# Side-chain recognition between a minibinder and HicA

The target was the bacterial HicA protein.

Target sequence: MPTTLHKLNSKQNKTLEAIFKNPVSASIVWTEVERLLQALGGQIQLGGGSRVSVLLNNTVATFHKPHPRKETDKGAVVAVRKFLKNAGIQP

Starting minibinder sequence: PSKSEVKFQMLVFAQLLLDLSKKELKEAIKELEKVETKKEMEELAEKFLGDDPDAARFIKVVFSLSKKERKKTIKELIKILKKELKKR

Backbone model:
Amino acid sequence: MPTTLHKLNSKQNKTLEAIFKNPVSASIVWTEVERLLQALGGQIQLGGGSRVSVLLNNTVATFHKPHPRKETDKGAVVAVRKFLKNAGIQP
Amino acid sequence: PSKSEVKFQMLVFAQLLLDLSKKELKEAIKELEKVETKKEMEELAEKFLGDDPDAARFIKVVFSLSKKERKKTIKELIKILKKELKKR
Repeated sequence: MPTTLHKLNSKQNKTLEAIFKNPVSASIVWTEVERLLQALGGQIQLGGGSRVSVLLNNTVATFHKPHPRKETDKGAVVAVRKFLKNAGIQP
Repeated sequence: PSKSEVKFQMLVFAQLLLDLSKKELKEAIKELEKVETKKEMEELAEKFLGDDPDAARFIKVVFSLSKKERKKTIKELIKILKKELKKR
């Protein structure tokens, strides 16, 4: 019975765990967040400037890519955490 | 455009409008109820959102649909916006 299953690899699981860790991490690389969202079945669309829109499980949110740093600021990590909860995702 | 793409672009557009103030959101909803043409939608988007590529994508997608499907999509958009407005 062929069913396409989206499994997270070890790095993606660590990224997911880090997003939900308290205190909020400042070291999560944004490109790793994007790869996690894609692995979970999310669609990513680039908008104006640094805006990134994501559709996952009928939930949509917008984020801003960090620049020039690679790391996702703490506010953005909190926003990603809320988005994942709303989309029904937990570590 | 697929139904999945139409829904994605509609939800992104909705999110842009939901970032407006309560007053501006009410105004945008009233104008959305009157939109008939692509030019009217473009003017609405410019007024409330400026020159926004996500707004442009939604307009392109929704006006590529049949009139019936376009009206259905805009009605769903308005329903979402009104539901979120009530929460404020």

All structures and outcomes described here came from computation, and none was measured in an experiment.

## Helix 1 and the target's strands

The first design changed binder glutamine 9 to alanine, in helix 1, and was expected to be a weaker binder than the starting sequence, which remained the baseline. Gln9 had formed a hydrogen bond with target Gln45. A methyl side chain cannot make that bond, which may be why the variant had no reliable position on the target.

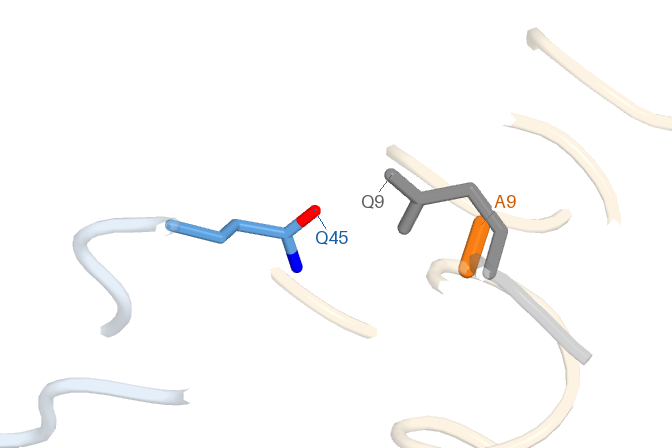
Binder glutamine 9 to alanine beside target Gln45, with the old side chain in gray, the new one in orange and the target in blue. These views use one predicted model apiece and draw its polar contacts as dashes; the discussion ignores those that don't recur across predictions.

Changing lysine 7 to phenylalanine, also in helix 1, was computed to be favorable. Lys7 had only grazed target Asn58, whereas Phe7 rested against both Asn58 and Val60. An aromatic ring probably covered the nonpolar valine better than a flexible, charged chain could. This design became the baseline.

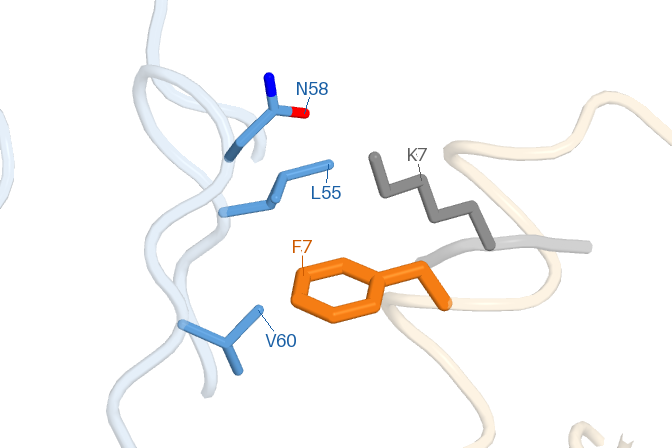
Binder lysine 7 to phenylalanine, with target Leu55, Asn58 and Val60.

At the next position, mutating phenylalanine 8 to serine made predicted binding far weaker. Phe8 had lain across target Gln43, Gln45, Ser53, Val54, Leu55 and Val60, all in strands. A small, polar serine presumably left most of this surface uncovered, and the variant could not be placed with confidence. Phe8 was retained.

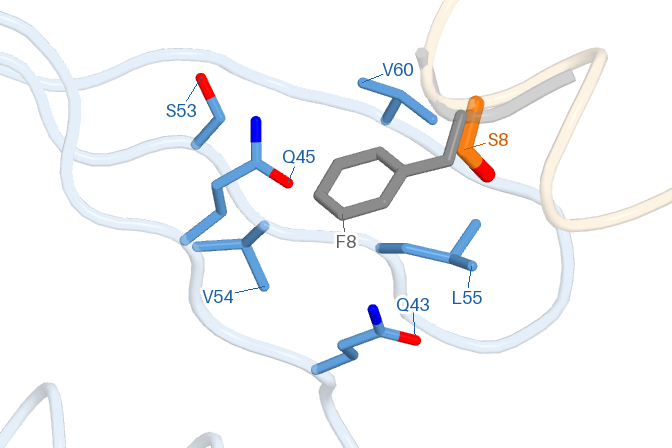
Binder phenylalanine 8 to serine, overlaid on the baseline pose, with target Gln43, Gln45, Ser53, Val54, Leu55 and Val60.

A design combining phenylalanine 7 to tyrosine with phenylalanine 8 to leucine came out far behind in the prediction and was dropped. The two baseline rings had covered neighboring patches that shared target Val60. The mutations added a hydroxyl to one ring and replaced the other with a smaller, branched group. No dependable complex emerged, and the two effects could not be separated.

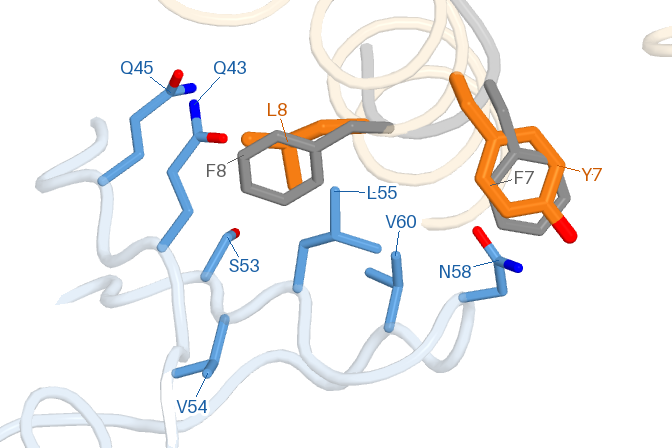
Binder phenylalanine 7 to tyrosine and phenylalanine 8 to leucine, with target residues including Gln45, Leu55, Asn58 and Val60.

## Helices 1 and 4 around target Gln45

Phenylalanine 8 to tyrosine, together with arginine 57 to lysine in helix 4, was far inferior by the score. Binder Arg57 had leaned on target Gln45, as Phe8 did, and had hydrogen-bonded to the backbone of target Leu46. The added hydroxyl may have been hard to accommodate, or the shorter lysine may have missed the backbone. The variant's placement was too uncertain to decide, and neither mutation was kept.

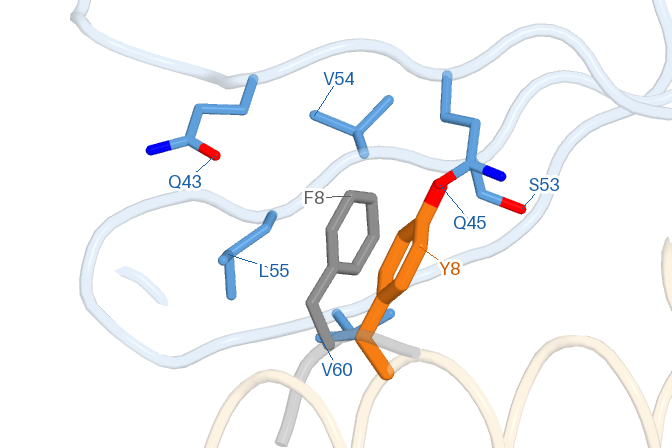
Binder phenylalanine 8 to tyrosine, with target Gln43, Gln45, Ser53, Val54, Leu55 and Val60.

The next design carried glutamate 5 to threonine, proline 53 to asparagine and arginine 57 to tyrosine, and was expected to be a much weaker binder. Glu5 in helix 1 had only brushed target Gln43, while Pro53 in helix 4 had sat against target Gly47 and Gly48. Glycines leave the backbone accessible to a compact proline ring, so losing that fit or the Arg57 hydrogen bond could explain why no clear binding mode remained. The baseline stood.

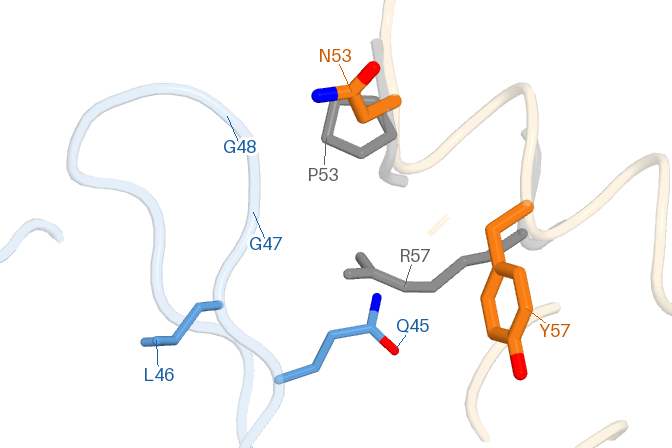
Binder arginine 57 to tyrosine and proline 53 to asparagine, with target Gln45, Leu46, Gly47 and Gly48.

## Helix 1 along target Arg51, Val60 and Thr62

Leucine 16 to methionine in helix 1, paired with serine 21 to proline in a loop, came out ahead in the prediction, and both were carried forward. Binder residue 16 lay against target Arg51 before and after, and residue 21 had no persistent target contact in either form. Methionine might have adapted better to the arginine, or proline might have stiffened the loop, but the contacts did not explain the gain.

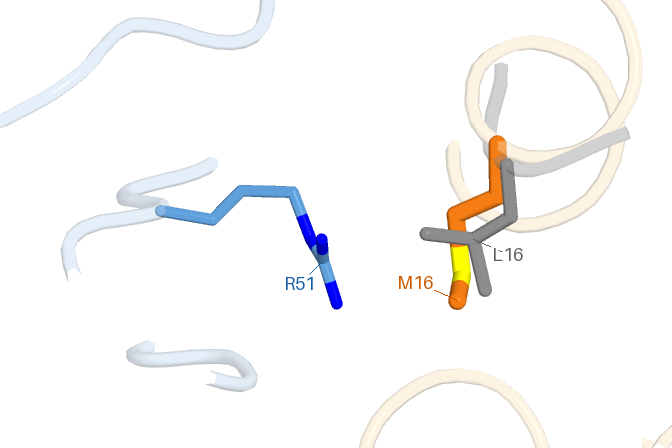
Binder leucine 16 to methionine, beside target Arg51.

With phenylalanine 7 to lysine, glutamine 15 to isoleucine and methionine 16 to leucine, predicted binding was weaker, and the baseline was unchanged. Phe7 had by now been touching target Leu55 as well as Asn58 and Val60, but Lys7 held none of them. Ile15 still met target Thr62 but lacked the hydrogen bonds that Gln15 had made to its side chain and backbone. Leu16 stayed against target Arg51, so the visible losses were at binder positions 7 and 15.

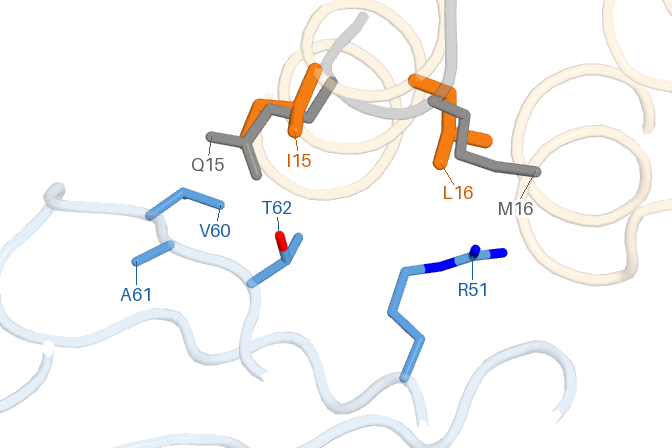
Binder glutamine 15 to isoleucine and methionine 16 to leucine, with target Arg51, Val60, Ala61 and Thr62.

Phenylalanine 8 to leucine, this time alone, was computed to be highly unfavorable and was discarded. Without the ring spanning the target's strands, the binder found no convincing placement. Since leucine is also nonpolar, the result suggested that this site depended on the breadth and flatness of phenylalanine as well as its hydrophobicity.

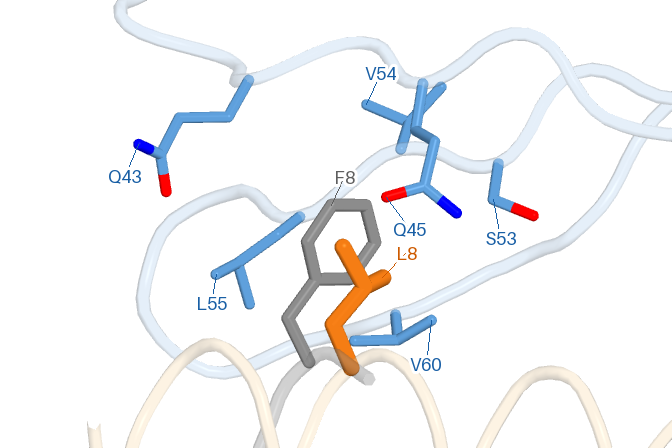
Binder phenylalanine 8 to leucine, with target Gln43, Gln45, Ser53, Val54, Leu55 and Val60.

One helical turn along, leucine 11 to glutamine was superior by the score and entered the baseline. Both side chains lay against target Val60, and no new hydrogen bond appeared, so the contacts offered no clear reason. Glutamine may have suited a partly exposed position, with its methylene groups on the valine and its amide in water.

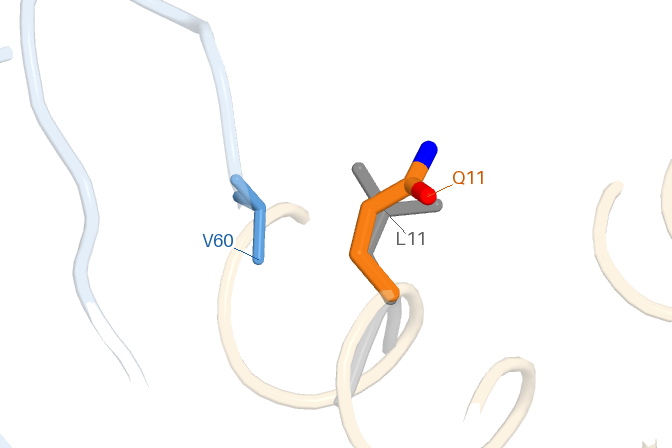
Binder leucine 11 to glutamine, beside target Val60.

A design with phenylalanine 8 to isoleucine, glutamine 11 to methionine and aspartate 52 to proline fell far behind in the prediction and was not kept. It removed the Phe8 ring, altered a neighbor of target Val60, and took away the charge with which binder Asp52, in a loop, had formed a salt bridge to target Arg51. The resulting complex was poorly defined. Loss of the ring might have been enough, although the other mutations could have contributed.

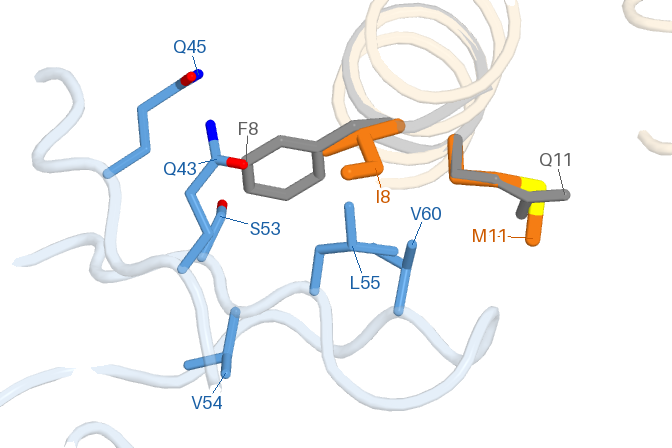
Binder phenylalanine 8 to isoleucine and glutamine 11 to methionine, overlaid on the baseline pose, with target residues including Gln45, Leu55 and Val60.

## Helix 1 toward target His64

Glutamine 15 to asparagine, aspartate 19 to glutamate and lysine 38 to arginine together gave stronger predicted binding, and all three were adopted. In the preceding baseline, Gln15 had touched target Thr62 without its earlier hydrogen bonds, whereas Asn15 both touched and hydrogen-bonded to it. Glu19, one methylene longer than the unengaged Asp19, reached a hydrogen bond with target His64. Residue 38, in binder helix 3, made no lasting target contact either way. The new bonds were the likely source of the gain, though neither was tested alone.

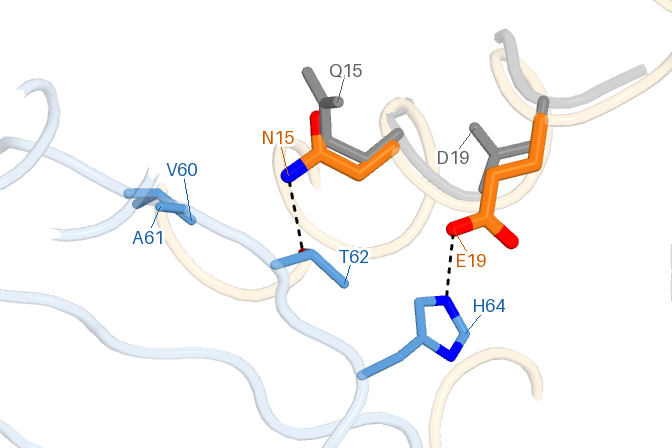
Binder glutamine 15 to asparagine and aspartate 19 to glutamate, with target Val60, Ala61, Thr62 and His64.

The combination of phenylalanine 8 to lysine, glutamate 19 to aspartate and arginine 57 to glutamate was computed to be strongly unfavorable and was rejected. It put a charge in place of the ring and shortened the side chain that had reached target His64. Glutamate also could not replace Arg57 as a hydrogen-bond donor to the backbone of target Leu46. Any of these might have mattered, but the modelled arrangement was too doubtful to interpret.

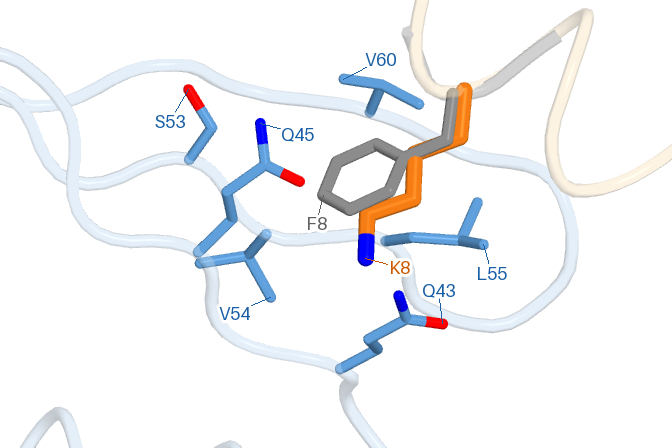
Binder phenylalanine 8 to lysine, overlaid on the baseline pose, with target Gln43, Gln45, Ser53, Val54, Leu55 and Val60.

A design bearing phenylalanine 7 to lysine, asparagine 15 to isoleucine and methionine 16 to leucine was expected to be a far weaker binder. Lys7 gave up target Leu55, Asn58 and Val60, Ile15 touched target Thr62 without a hydrogen bond, and Leu16 remained on target Arg51. Two unmutated binder residues also lost contacts, Val12 with target Ser53 and Glu19 with target His64, which suggested that helix 1 had shifted. The baseline was retained.

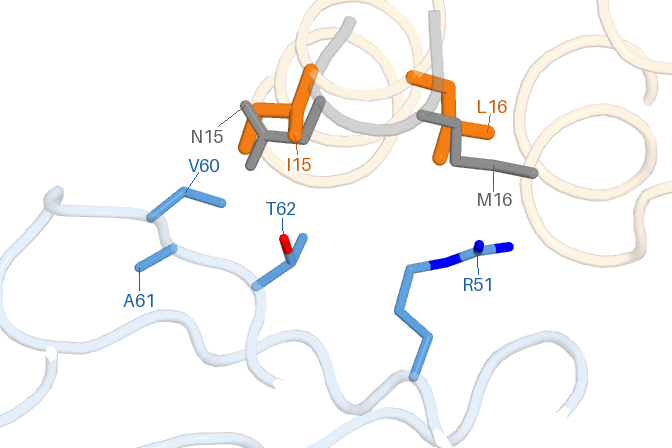
Binder asparagine 15 to isoleucine and methionine 16 to leucine, with target Arg51, Val60, Ala61 and Thr62.

## The surroundings of target Arg51 and Gln45

The single mutation of aspartate 52 to serine was far inferior by the score, so Asp52 stayed. From its loop, the aspartate had made a salt bridge with target Arg51 and a hydrogen bond to the backbone of target Gly48. Serine can form hydrogen bonds but is shorter and uncharged, which probably explained why the binder no longer settled into a trustworthy position.

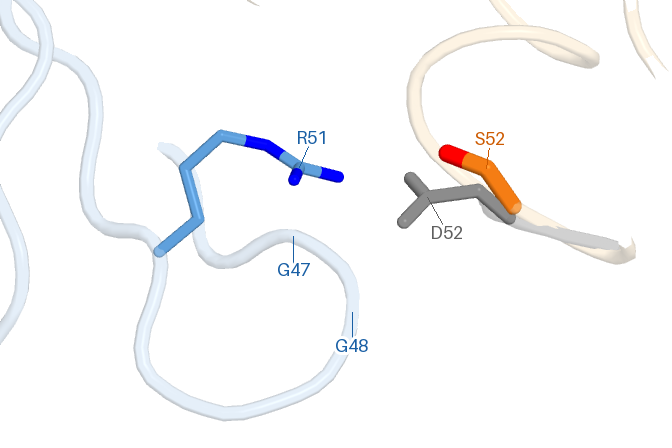
Binder aspartate 52 to serine, overlaid on the baseline pose, with target Gly47, Gly48 and Arg51.

In helix 4, aspartate 54 to leucine made predicted binding much weaker and was set aside. Asp54 had hydrogen-bonded to target Gln45 and formed a salt bridge with target Arg51, while Leu54 merely rested against these two and target Leu46 and Gly47. Elsewhere, binder Glu19 gained a salt bridge to target Arg51, binder Arg57 exchanged its hydrogen bond to the target's Leu46 backbone for one to Gln45, and binder Pro53 lost target Gly48. The new contacts apparently could not compensate for a well-placed carboxylate.

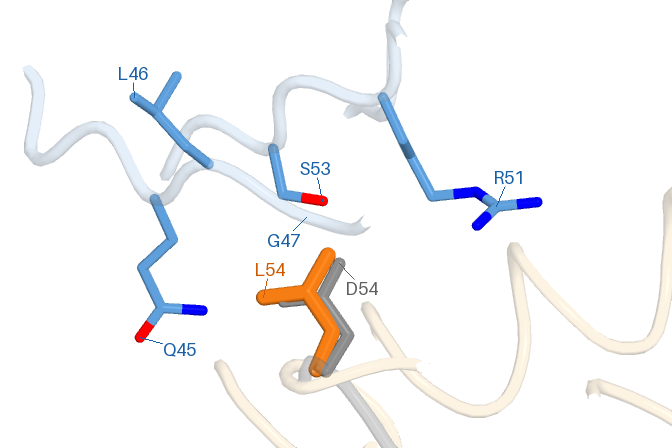
Binder aspartate 54 to leucine, with target Gln45, Leu46, Gly47, Arg51 and Ser53.

Phenylalanine 8 to threonine, glutamine 9 to asparagine and proline 53 to isoleucine together came out far behind in the prediction, and none was kept. The design lost the ring on the strands, shortened the amide that had bonded to target Gln45, and replaced the proline on target Gly47 and Gly48 with a bulkier residue. Its binding geometry was uncertain, as with the other Phe8 replacements, so little could be inferred about positions 9 and 53.

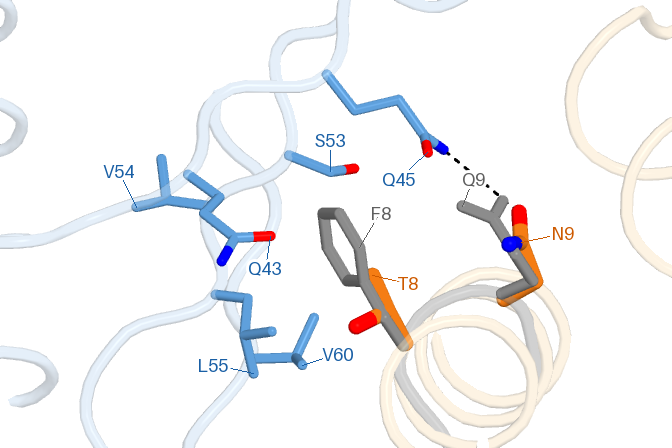
Binder phenylalanine 8 to threonine and glutamine 9 to asparagine, with target residues including Gln43, Gln45, Leu55 and Val60.

Methionine 16 to threonine with glutamate 19 to threonine, both in helix 1, was computed to be unfavorable and left the baseline as it was. Thr16 only skimmed target Arg51, against which Met16 had lain, and Thr19 lost the hydrogen bond to target His64. Threonine was probably too short at both positions, and its branching near the backbone also tends to suit helices poorly.

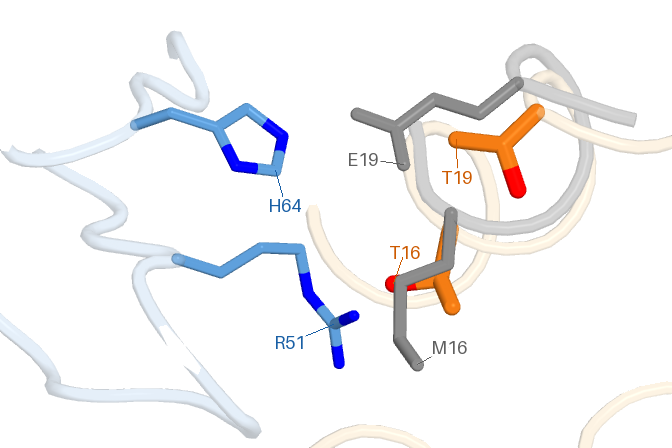
Binder methionine 16 to threonine and glutamate 19 to threonine, with target Arg51 and His64.

## The interface as a whole

The best design overall differed from the start by Phe7, Gln11, Asn15, Met16, Glu19, Pro21 and Arg38. It was far superior to the starting sequence by the score, and its interface was predicted with confidence.

Final minibinder sequence: PSKSEVFFQMQVFANMLLELPKKELKEAIKELEKVETRKEMEELAEKFLGDDPDAARFIKVVFSLSKKERKKTIKELIKILKKELKKR

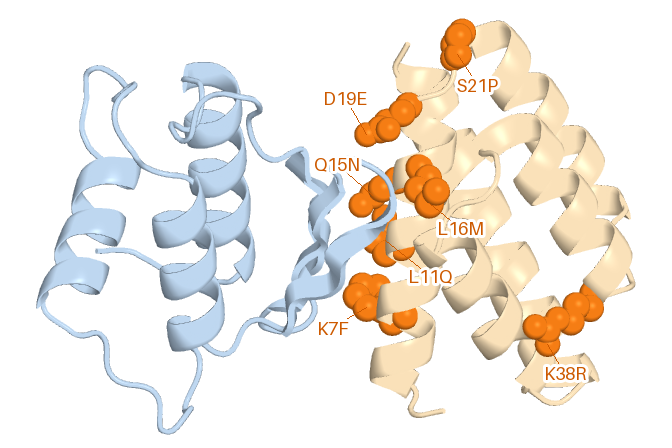
The whole final complex, with the target in pale blue, the binder in pale orange and the side chains that differ from the start as orange spheres.

The predictions favored a binder that laid phenylalanine 8 across HicA's strands, with a second phenylalanine at position 7 over target Leu55, Asn58 and Val60. Every design lacking Phe8 fell far behind, although only serine and leucine were tested alone. The predictions also favored aspartates at binder positions 52 and 54, both paired with target Arg51, and a hydrogen-bonding glutamine at position 9 facing target Gln45.

Along the rest of helix 1, glutamine was preferred to leucine at position 11. Evidence from combined mutations supported a hydrogen-bonding amide at 15 for target Thr62, methionine at 16 for target Arg51, and the reach of glutamate at 19 for target His64. In helix 4, Pro53 and Arg57 fitted the target backbone from Leu46 to Gly48, but neither was mutated alone.

The predictions argued against replacing the ring at position 8, returning lysine to position 7, or exchanging the binder's partners for target Gln45 and Arg51 for side chains unable to make the same polar bonds, even when the replacement touched more of the target.